The site on this target, a ribbon-helix-helix domain-containing protein from Ignavibacteriota, poses a problem of mixed chemistry. Lysine and arginine side chains lie among hydroxyl groups, exposed backbone and nonpolar patches, and a helical minibinder must accommodate them together. All structures and effects on binding described here are computed, reflecting a model's judgement of the interface rather than any measurement.

Target sequence: MIKKIITTVLDPEVKDKLYKYSQENYIPAGKIVANSINEFNNSIKTNRDYKLKFNDFDRIKTETFNCSITEDLFKIVVELSTNLGISKRLLLREIITDFVTQKL

Starting binder: HNSNLTPEQELQRIKRNVKERFEDIALVKGLWKKEKDPENKRLFKEELISVIEEAINFANKKLGAKGATKKQKKLLKKVLKRANKILKKVKAQ

Here is the predicted structure of the unmutated complex.
């Protein structure tokens, strides 16, 4: 299985909640991220008017986050970011933050 | 995003996007250089190449857009030159 590393930045509170959920439930953070990508990908197919919550350059008080995902998921992230006209890091920040705050 | 931006507003948006993309390049380059595990170091290098290629693709897409001004094109050509230089250097390592 071919793996890729993705990178983004997250608010510390989001990053902390992601890792706390991962530890408490014995789910690797990479699998939580994979689930968030798949959920977003499915939802965007029926919602063309996605609106960004984060500013392109608002990185104040953020922390770096990275994880491994499958090559297939990486290609999905690349395609989504290209179609939306945003960087992979901004897209991943949106996806992960929404998932963590709404589902966890 | 708002397709009714004035040419100057679009130029400023491009400048901010370019700044962010080169900040991303610097961030991932740092992760690559400090990584000690050979497999993770290889994966970070691949991510860095991807981030640089995103900047190149962004610049090419904006260069091909209808209504791109002379100022916008000049900036985007500089972005391409800078990003391609970095890409060649990274791939050589």
């Amino acid at each position: 299985m071919i793996k890729k590393i993705i990178t983004t930045v997250l608010d510390p509170e989001v990053k902390d909640k992601l890792y706390k959920y991962s530890q408490e439930n014995y789910i690797p953070a990479g699998k939580i991220v994979a689930n968030s990508i798949n959920e977003f990908n499915n939802s965007i197919k029926t919602n063309r008017d996605y609106k960004l919550k984060f500013n392109d350059f608002d990185r104040i008080k953020t922390e770096t986050f990275n994880c491994s995902i499958t090559e297939d998921l990486f290609k999905i992230v690349v395609e989504l970011s290209t179609n939306l006209g945003i960087s992979k890091r901004l897209l991943l920040r949106e996806i992960i933050t929404d998932f963590v705050t709404q589902k966890l | 995003h708002n397709s009714n931006l004035t040419p100057e507003q679009e130029l400023q948006r491009i400048k901010r996007n370019v700044k962010e993309r080169f900040e991303d390049i610097a961030l991932v380059k740092g992760l690559w250089k400090k990584e000690k595990d050979p497999e993770n170091k290889r994966l970070f290098k691949e991510e860095l190449i991807s981030v640089i290629e995103e900047a190149i693709n962004f610049a090419n897409k904006k260069l091909g857009a209808k209504g791109a001004t002379k100022k916008q094109k000049k900036l985007l050509k500089k972005v391409l030159k800078r990003a391609n230089k970095i890409l060649k250097k990274v791939k050589a390592q």

Each round mutates the binder and compares the result with the baseline, the best design so far.

## Round 1

What does L31→H in helix 1 do together with E46→D/E47→Q in helix 2?

Prediction: The binder is expected to lose much of its affinity, and the baseline stands. Binder E46 forms a salt bridge with target K4, while E47 hydrogen-bonds to target T7 and pairs with K88. L31 only grazes the target. Shortening one acid and neutralizing the other may undo these pairings, but the variant has no reliable placement to inspect.

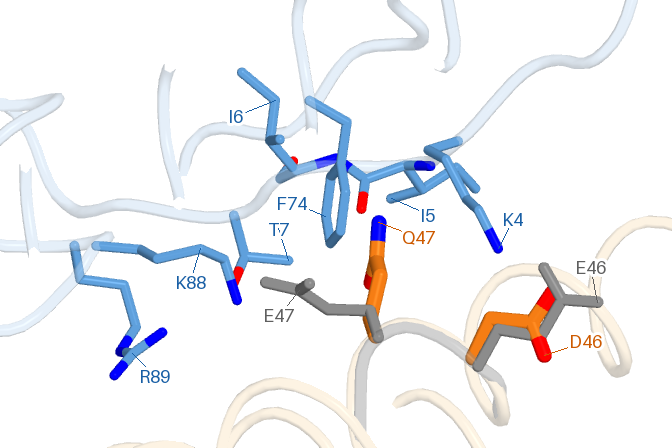
E47→Q/E46→D overlaid on the baseline pose near target K4, T7 and K88, with old side chains gray, new ones orange and target residues blue. Here and below, any dashes link polar atoms that lie close in one sampled model; the text goes by what most predictions agree on, which may be fewer bonds.

## Round 2

How does R16→M/V28→S, both in helix 1, compare?

Prediction: The modelled interface is about as good as before, so neither mutation is kept. Binder M16 rests against target F57, which arginine only brushed. S28 gives up valine's contact with target T7, but binder L27 and L31 move in. Binder E23 gains a salt bridge to target R59 as E47 loses its bridge to K88. These exchanges may cancel out.

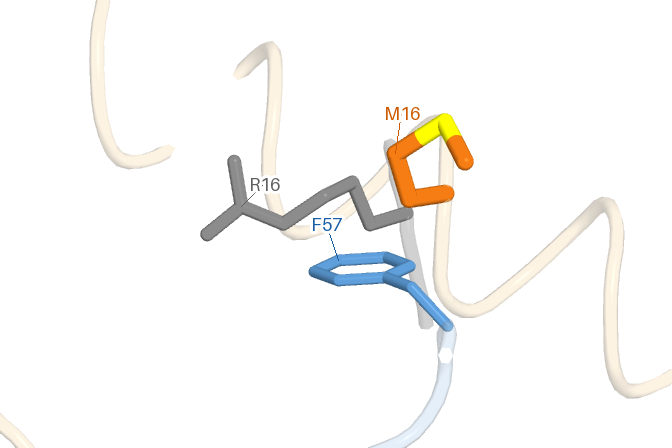
R16→M beside target F57.

## Round 3

What follows from L43→F/E47→A in helix 2?

Prediction: By the model, this variant is far less likely to bind, and it is dropped. Binder L43 lies against target I5, where a rigid phenylalanine ring may fit poorly. Alanine cannot reproduce E47's side-chain bonds to target T7 and K88. The model cannot place the variant confidently, and either mutation could be responsible.

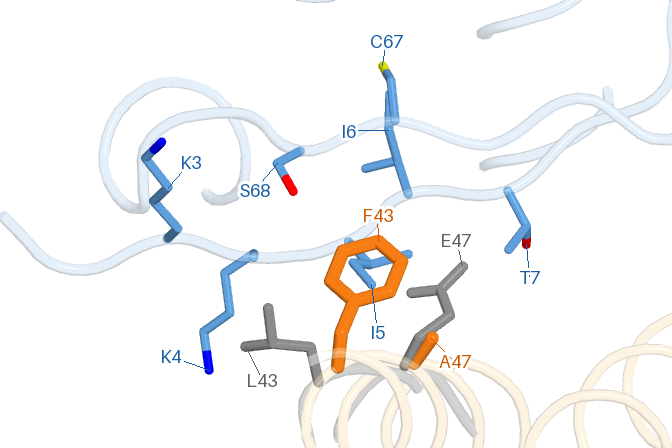
E47→A/L43→F overlaid on the baseline pose near target I5, I6 and T7.

## Round 4

How does the binder fare with N40→D/L43→A/S50→D, toward the start of helix 2?

Prediction: It is predicted to bind much worse, leaving the baseline unchanged. Binder N40 skims target I5, L43 covers it, and S50 hydrogen-bonds to target K88. Alanine would remove nonpolar cover, and the aspartates add charge near the already acidic E46 and E47. Both costs are inferences, since no dependable pose emerges.

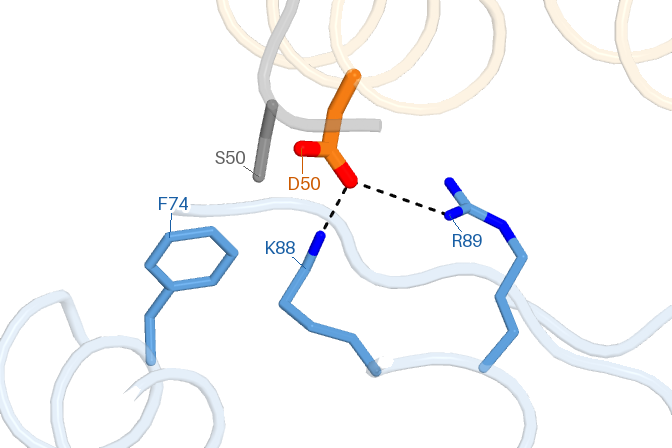
S50→D near target F74, K88 and R89.

## Round 5

What happens when E20→D/L27→V shortens side chains in helix 1?

Prediction: The modelled interface improves, and this becomes the baseline. Binder D20 keeps glutamate's salt bridge to target R59 and adds one to R89, although it remains near the like-charged D56. V27, like leucine, makes only glancing contact. Binder N17 gains a hydrogen bond to target D56, while E54 loses its bridge to R89. An acid shared between the arginines plausibly helps, though this round does not isolate it.

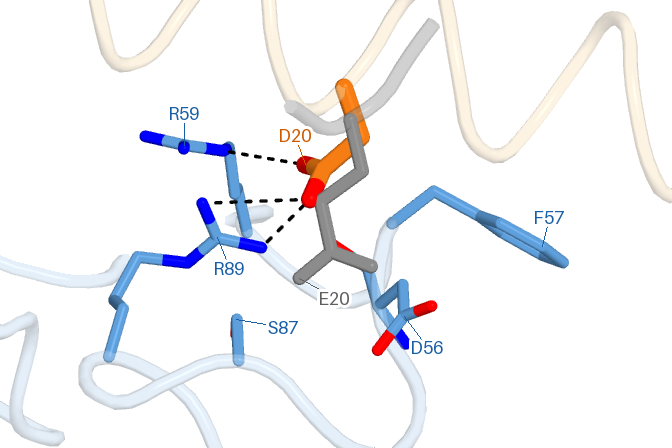
E20→D with target D56, F57, R59 and R89.

## Round 6

What is the effect of S50→N alone, in helix 2?

Prediction: The variant is markedly inferior by the score and is set aside. Binder N50 preserves serine's hydrogen bond to target K88 and reaches F74, but binder E54 loses its salt bridge to K88. The larger amide may disturb the lysine's partners in this particular pose, though the contacts hardly explain so large a drop.

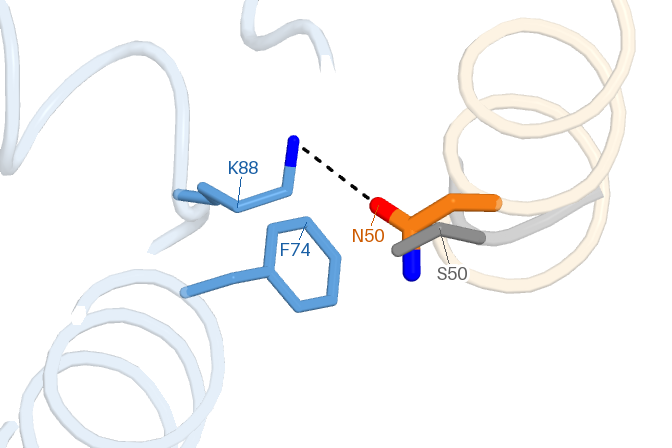
S50→N beside target F74 and K88.

## Round 7

How does E54→M/F58→Y in helix 2 turn out?

Prediction: A large reduction in affinity is expected, so the baseline holds. Binder E54 pairs with target K88 and hydrogen-bonds to its backbone, whereas F58 has no consistent target contact. Methionine lacks the polar tip for such bonds. With the variant's position unresolved, an effect of the tyrosine cannot be excluded.

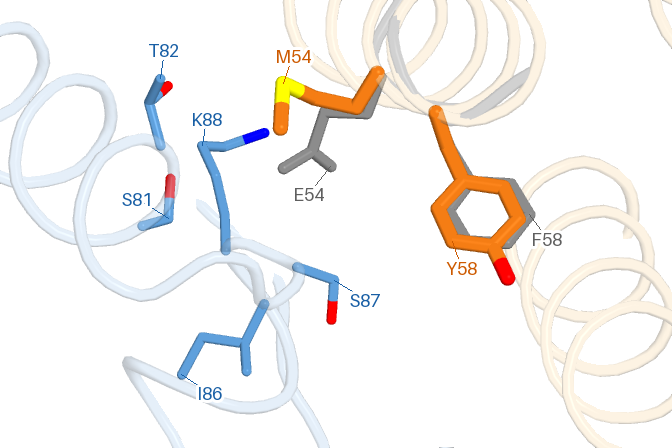
E54→M/F58→Y overlaid on the baseline pose near target S81, S87 and K88.

## Round 8

What does N17→Y in helix 1 do by itself?

Prediction: The modelled interface deteriorates sharply, and the mutation is discarded. Binder N17 hydrogen-bonds to target D56. Tyrosine can also donate a hydrogen bond, but from the end of a long, bulky ring. No convincing complex forms in the model, which suggests that this position suits a compact amide better.

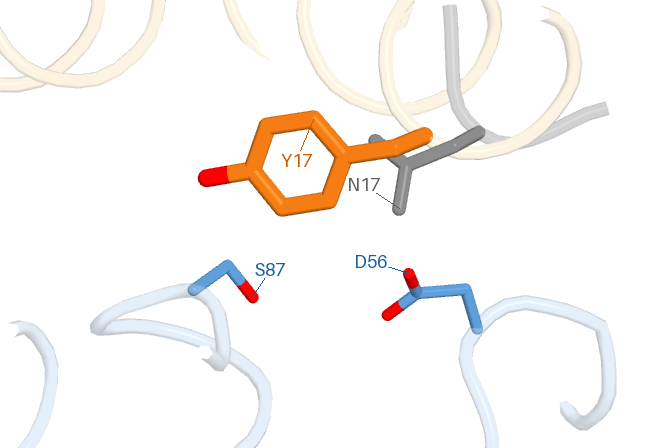
N17→Y near target D56 and S87.

## Round 9

What comes of D20→E in helix 1 with E47→I/S50→V in helix 2?

Prediction: Binding is predicted to be far worse, and none of these is retained. Binder D20 bridges target R59 and R89, E47 bonds to T7 and K88, and S50 also bonds to K88. Isoleucine and valine offer the lysine no hydrogen-bond acceptor, a plausible cost. The pose is too uncertain to separate this from the longer acid at 20.

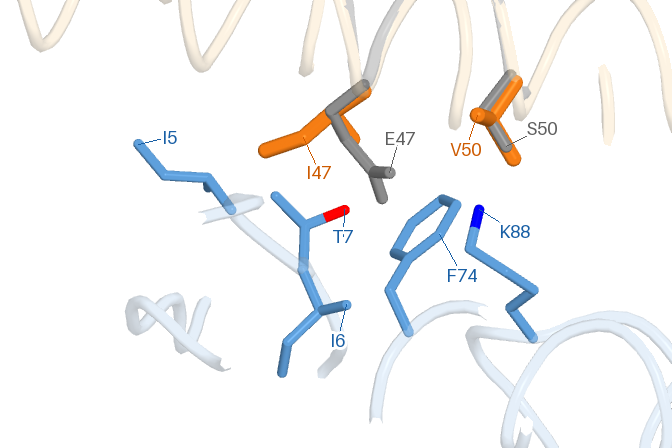
E47→I/S50→V overlaid on the baseline pose near target T7, F74 and K88.

## Round 10

What results from D24→E/V27→L in helix 1 with S50→N in helix 2?

Prediction: The combination is expected to enhance affinity, and all of it passes into the baseline. The binder shifts on the target. Its E24 trades aspartate's salt bridges with target R59 and R89 for a hydrogen bond to the R89 backbone. L27 lies against target T7 and T64, where valine only brushed T64. N50 loses serine's hydrogen bond and lightly touches target F74 and K88.

Binder N17, D20 and R21 now hydrogen-bond to target G85, S87 and I86 respectively, while the N17 bond to D56 and the E47 bond to the T7 backbone disappear. The new grip may explain the gain, but no single mutation can be credited. Asparagine at 50, costly alone in round 6, appears to depend on its surroundings.

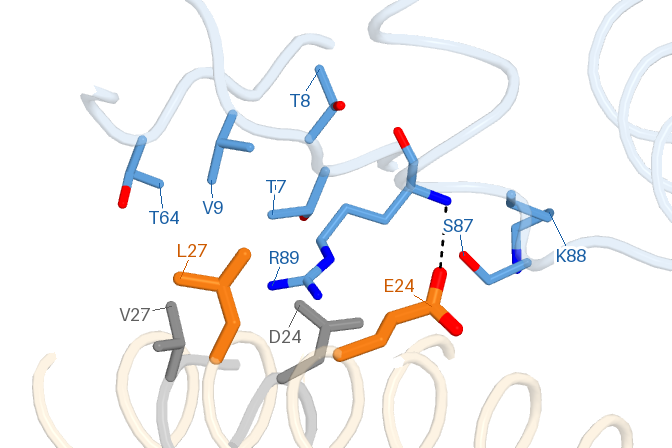
D24→E/V27→L with target T7, T64 and R89.

## Round 11

How does N17→S/D20→E in helix 1 affect the complex?

Prediction: The model makes binding much less likely, and the baseline stays. Binder N17 bonds to the backbone of target G85, while D20 engages S87 and R89. Serine may fall short and glutamate overreach, but there is no trustworthy pose to confirm either.

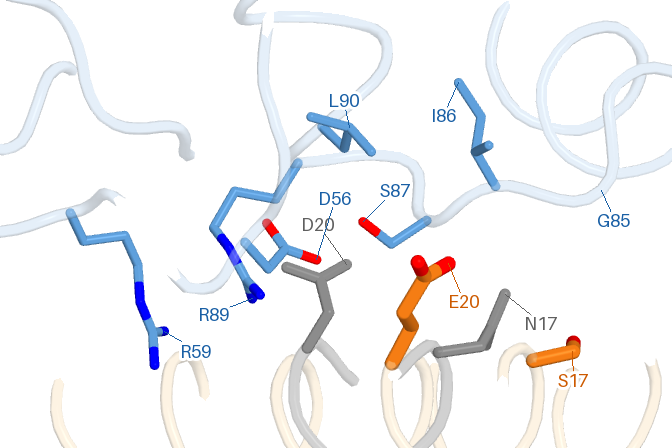
D20→E/N17→S near target G85, S87 and R89.

## Round 12

What about D20→S alone, in helix 1?

Prediction: Affinity is expected to fall steeply, so aspartate remains. Binder D20 combines a hydrogen bond to target S87 with a salt bridge to R89. Serine is small and polar but uncharged, and the model finds no settled complex. The negative charge probably matters here.

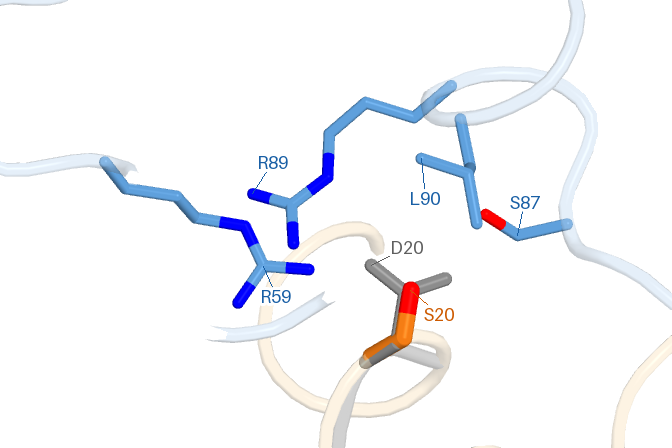
D20→S overlaid on the baseline pose near target R59, S87 and R89.

## Round 13

What follows from R16→K/R21→Y in helix 1 with E54→R in helix 2?

Prediction: This design is far inferior by the score and goes no further. Binder R16 only skims target F57, but R21 bonds to the I86 backbone and E54 pairs with K88. Tyrosine removes the guanidinium donor, and arginine at 54 would put positive charge beside the lysine. Either could explain why the variant lacks a reliable placement.

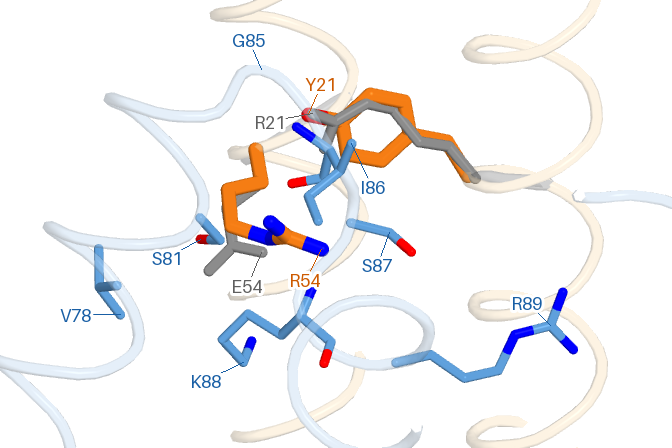
E54→R/R21→Y overlaid on the baseline pose near target I86, S87 and K88.

## Round 14

What does D20→E in helix 1 do on its own?

Prediction: The binder is predicted to bind worse, and the mutation is not kept. Binder E20 retains the hydrogen bond to target S87 and the salt bridge to R89, and adds contact with F57 and L90. However, the backbone hydrogen bond between position 20 and R89 is gone. The extra methylene may spoil a close fit, despite the added contacts.

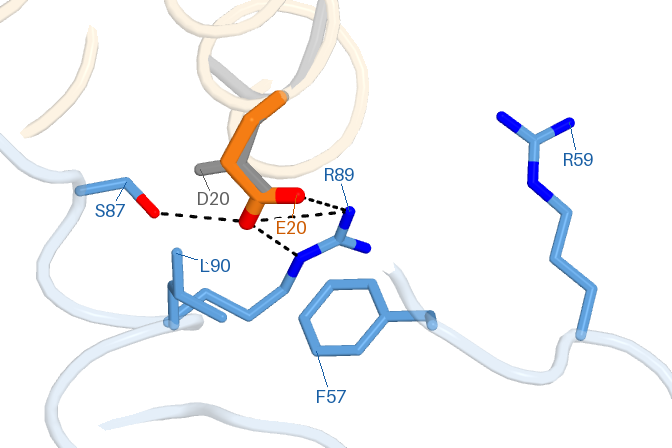
D20→E with target F57, S87, R89 and L90.

## Round 15

How does D20→Q/V28→M in helix 1 compare?

Prediction: The modelled interface deteriorates severely, so the baseline is unchanged. Glutamine is longer than binder D20 and lacks its charge for pairing with target R89. Methionine adds bulk where V28 just reaches target T7. The result fits a need for aspartate, although the variant's pose is uncertain and methionine may contribute.

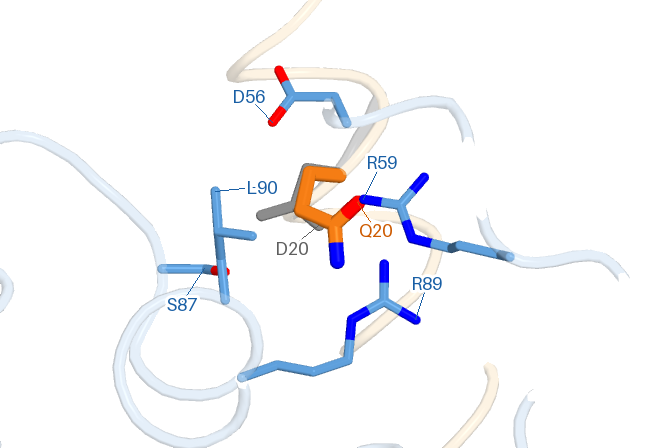
D20→Q overlaid on the baseline pose near target R59, S87 and R89.

## Round 16

What happens with D20→G/E23→R in helix 1?

Prediction: The variant is much less likely to bind, by the model, and is abandoned. Binder D20 and E23 both form salt bridges with target R89. Glycine removes one partner and tends to loosen helices, while arginine turns the other into a like charge. These are plausible causes, but no credible pose shows them directly.

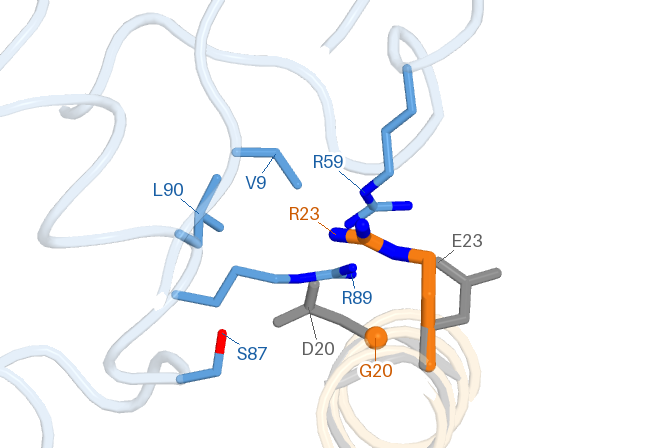
E23→R/D20→G overlaid on the baseline pose near target R59 and R89.

## Round 17

What is the effect of E54→Q alone, in helix 2?

Prediction: This mutation is expected to enhance affinity and is carried forward. Binder Q54 gives up the salt bridge to target K88 but still lies against it, and now hydrogen-bonds to S81, T82 and the V78 backbone. Binder N50 bonds to K88 and settles against F74, and E47 regains the T7 backbone, although L31 leaves T7. An amide can both donate and accept hydrogen bonds, which probably suits this stretch of target helix better than a carboxylate does.

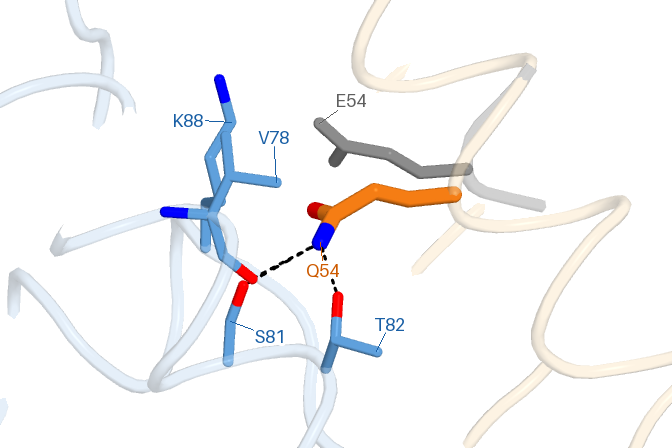
E54→Q with target V78, S81, T82 and K88.

## The resulting design

The best design comes from round 17. It differs from the start by E20→D/D24→E/S50→N/E54→Q, with position 27 back at leucine. It is predicted to bind far better than the starting binder, and its modelled interface is confident.

Final binder: HNSNLTPEQELQRIKRNVKDRFEEIALVKGLWKKEKDPENKRLFKEELINVIEQAINFANKKLGAKGATKKQKKLLKKVLKRANKILKKVKAQ

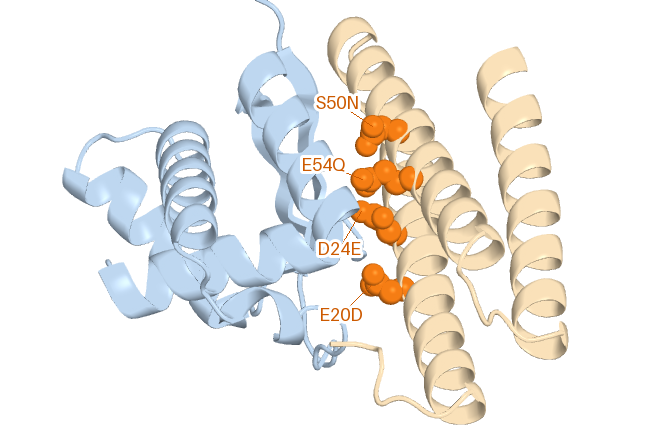
The whole final complex, with the target pale blue, the binder pale orange and side chains that differ from the start as orange spheres.

## What this target wants

In binder helix 1, the predictions favor a short acid at 20, which joins E23 in pairing with target R59 and R89 and also bonds to S87. They favor keeping N17, R21 and E24 as hydrogen-bond partners for the target backbone at G85, I86 and R89. Nonpolar L27, V28 and L31 cover target T7 and T64, though position 28 shows some tolerance.

In helix 2, the favored design sets hydrophobic L43 and F44 against target I5, and acidic E46 and E47 against K4 and K88. A neutral amide at 54 serves target V78, S81 and T82. Asparagine at 50 fits beside target F74 and K88, but is supported only in the shifted pose.

The predictions argue most directly against lengthening or neutralizing D20 and against a tyrosine ring at 17. Removing the acid at 47, or placing positive charge at 23 or 54, also looks unfavorable, although those changes were tried only alongside others.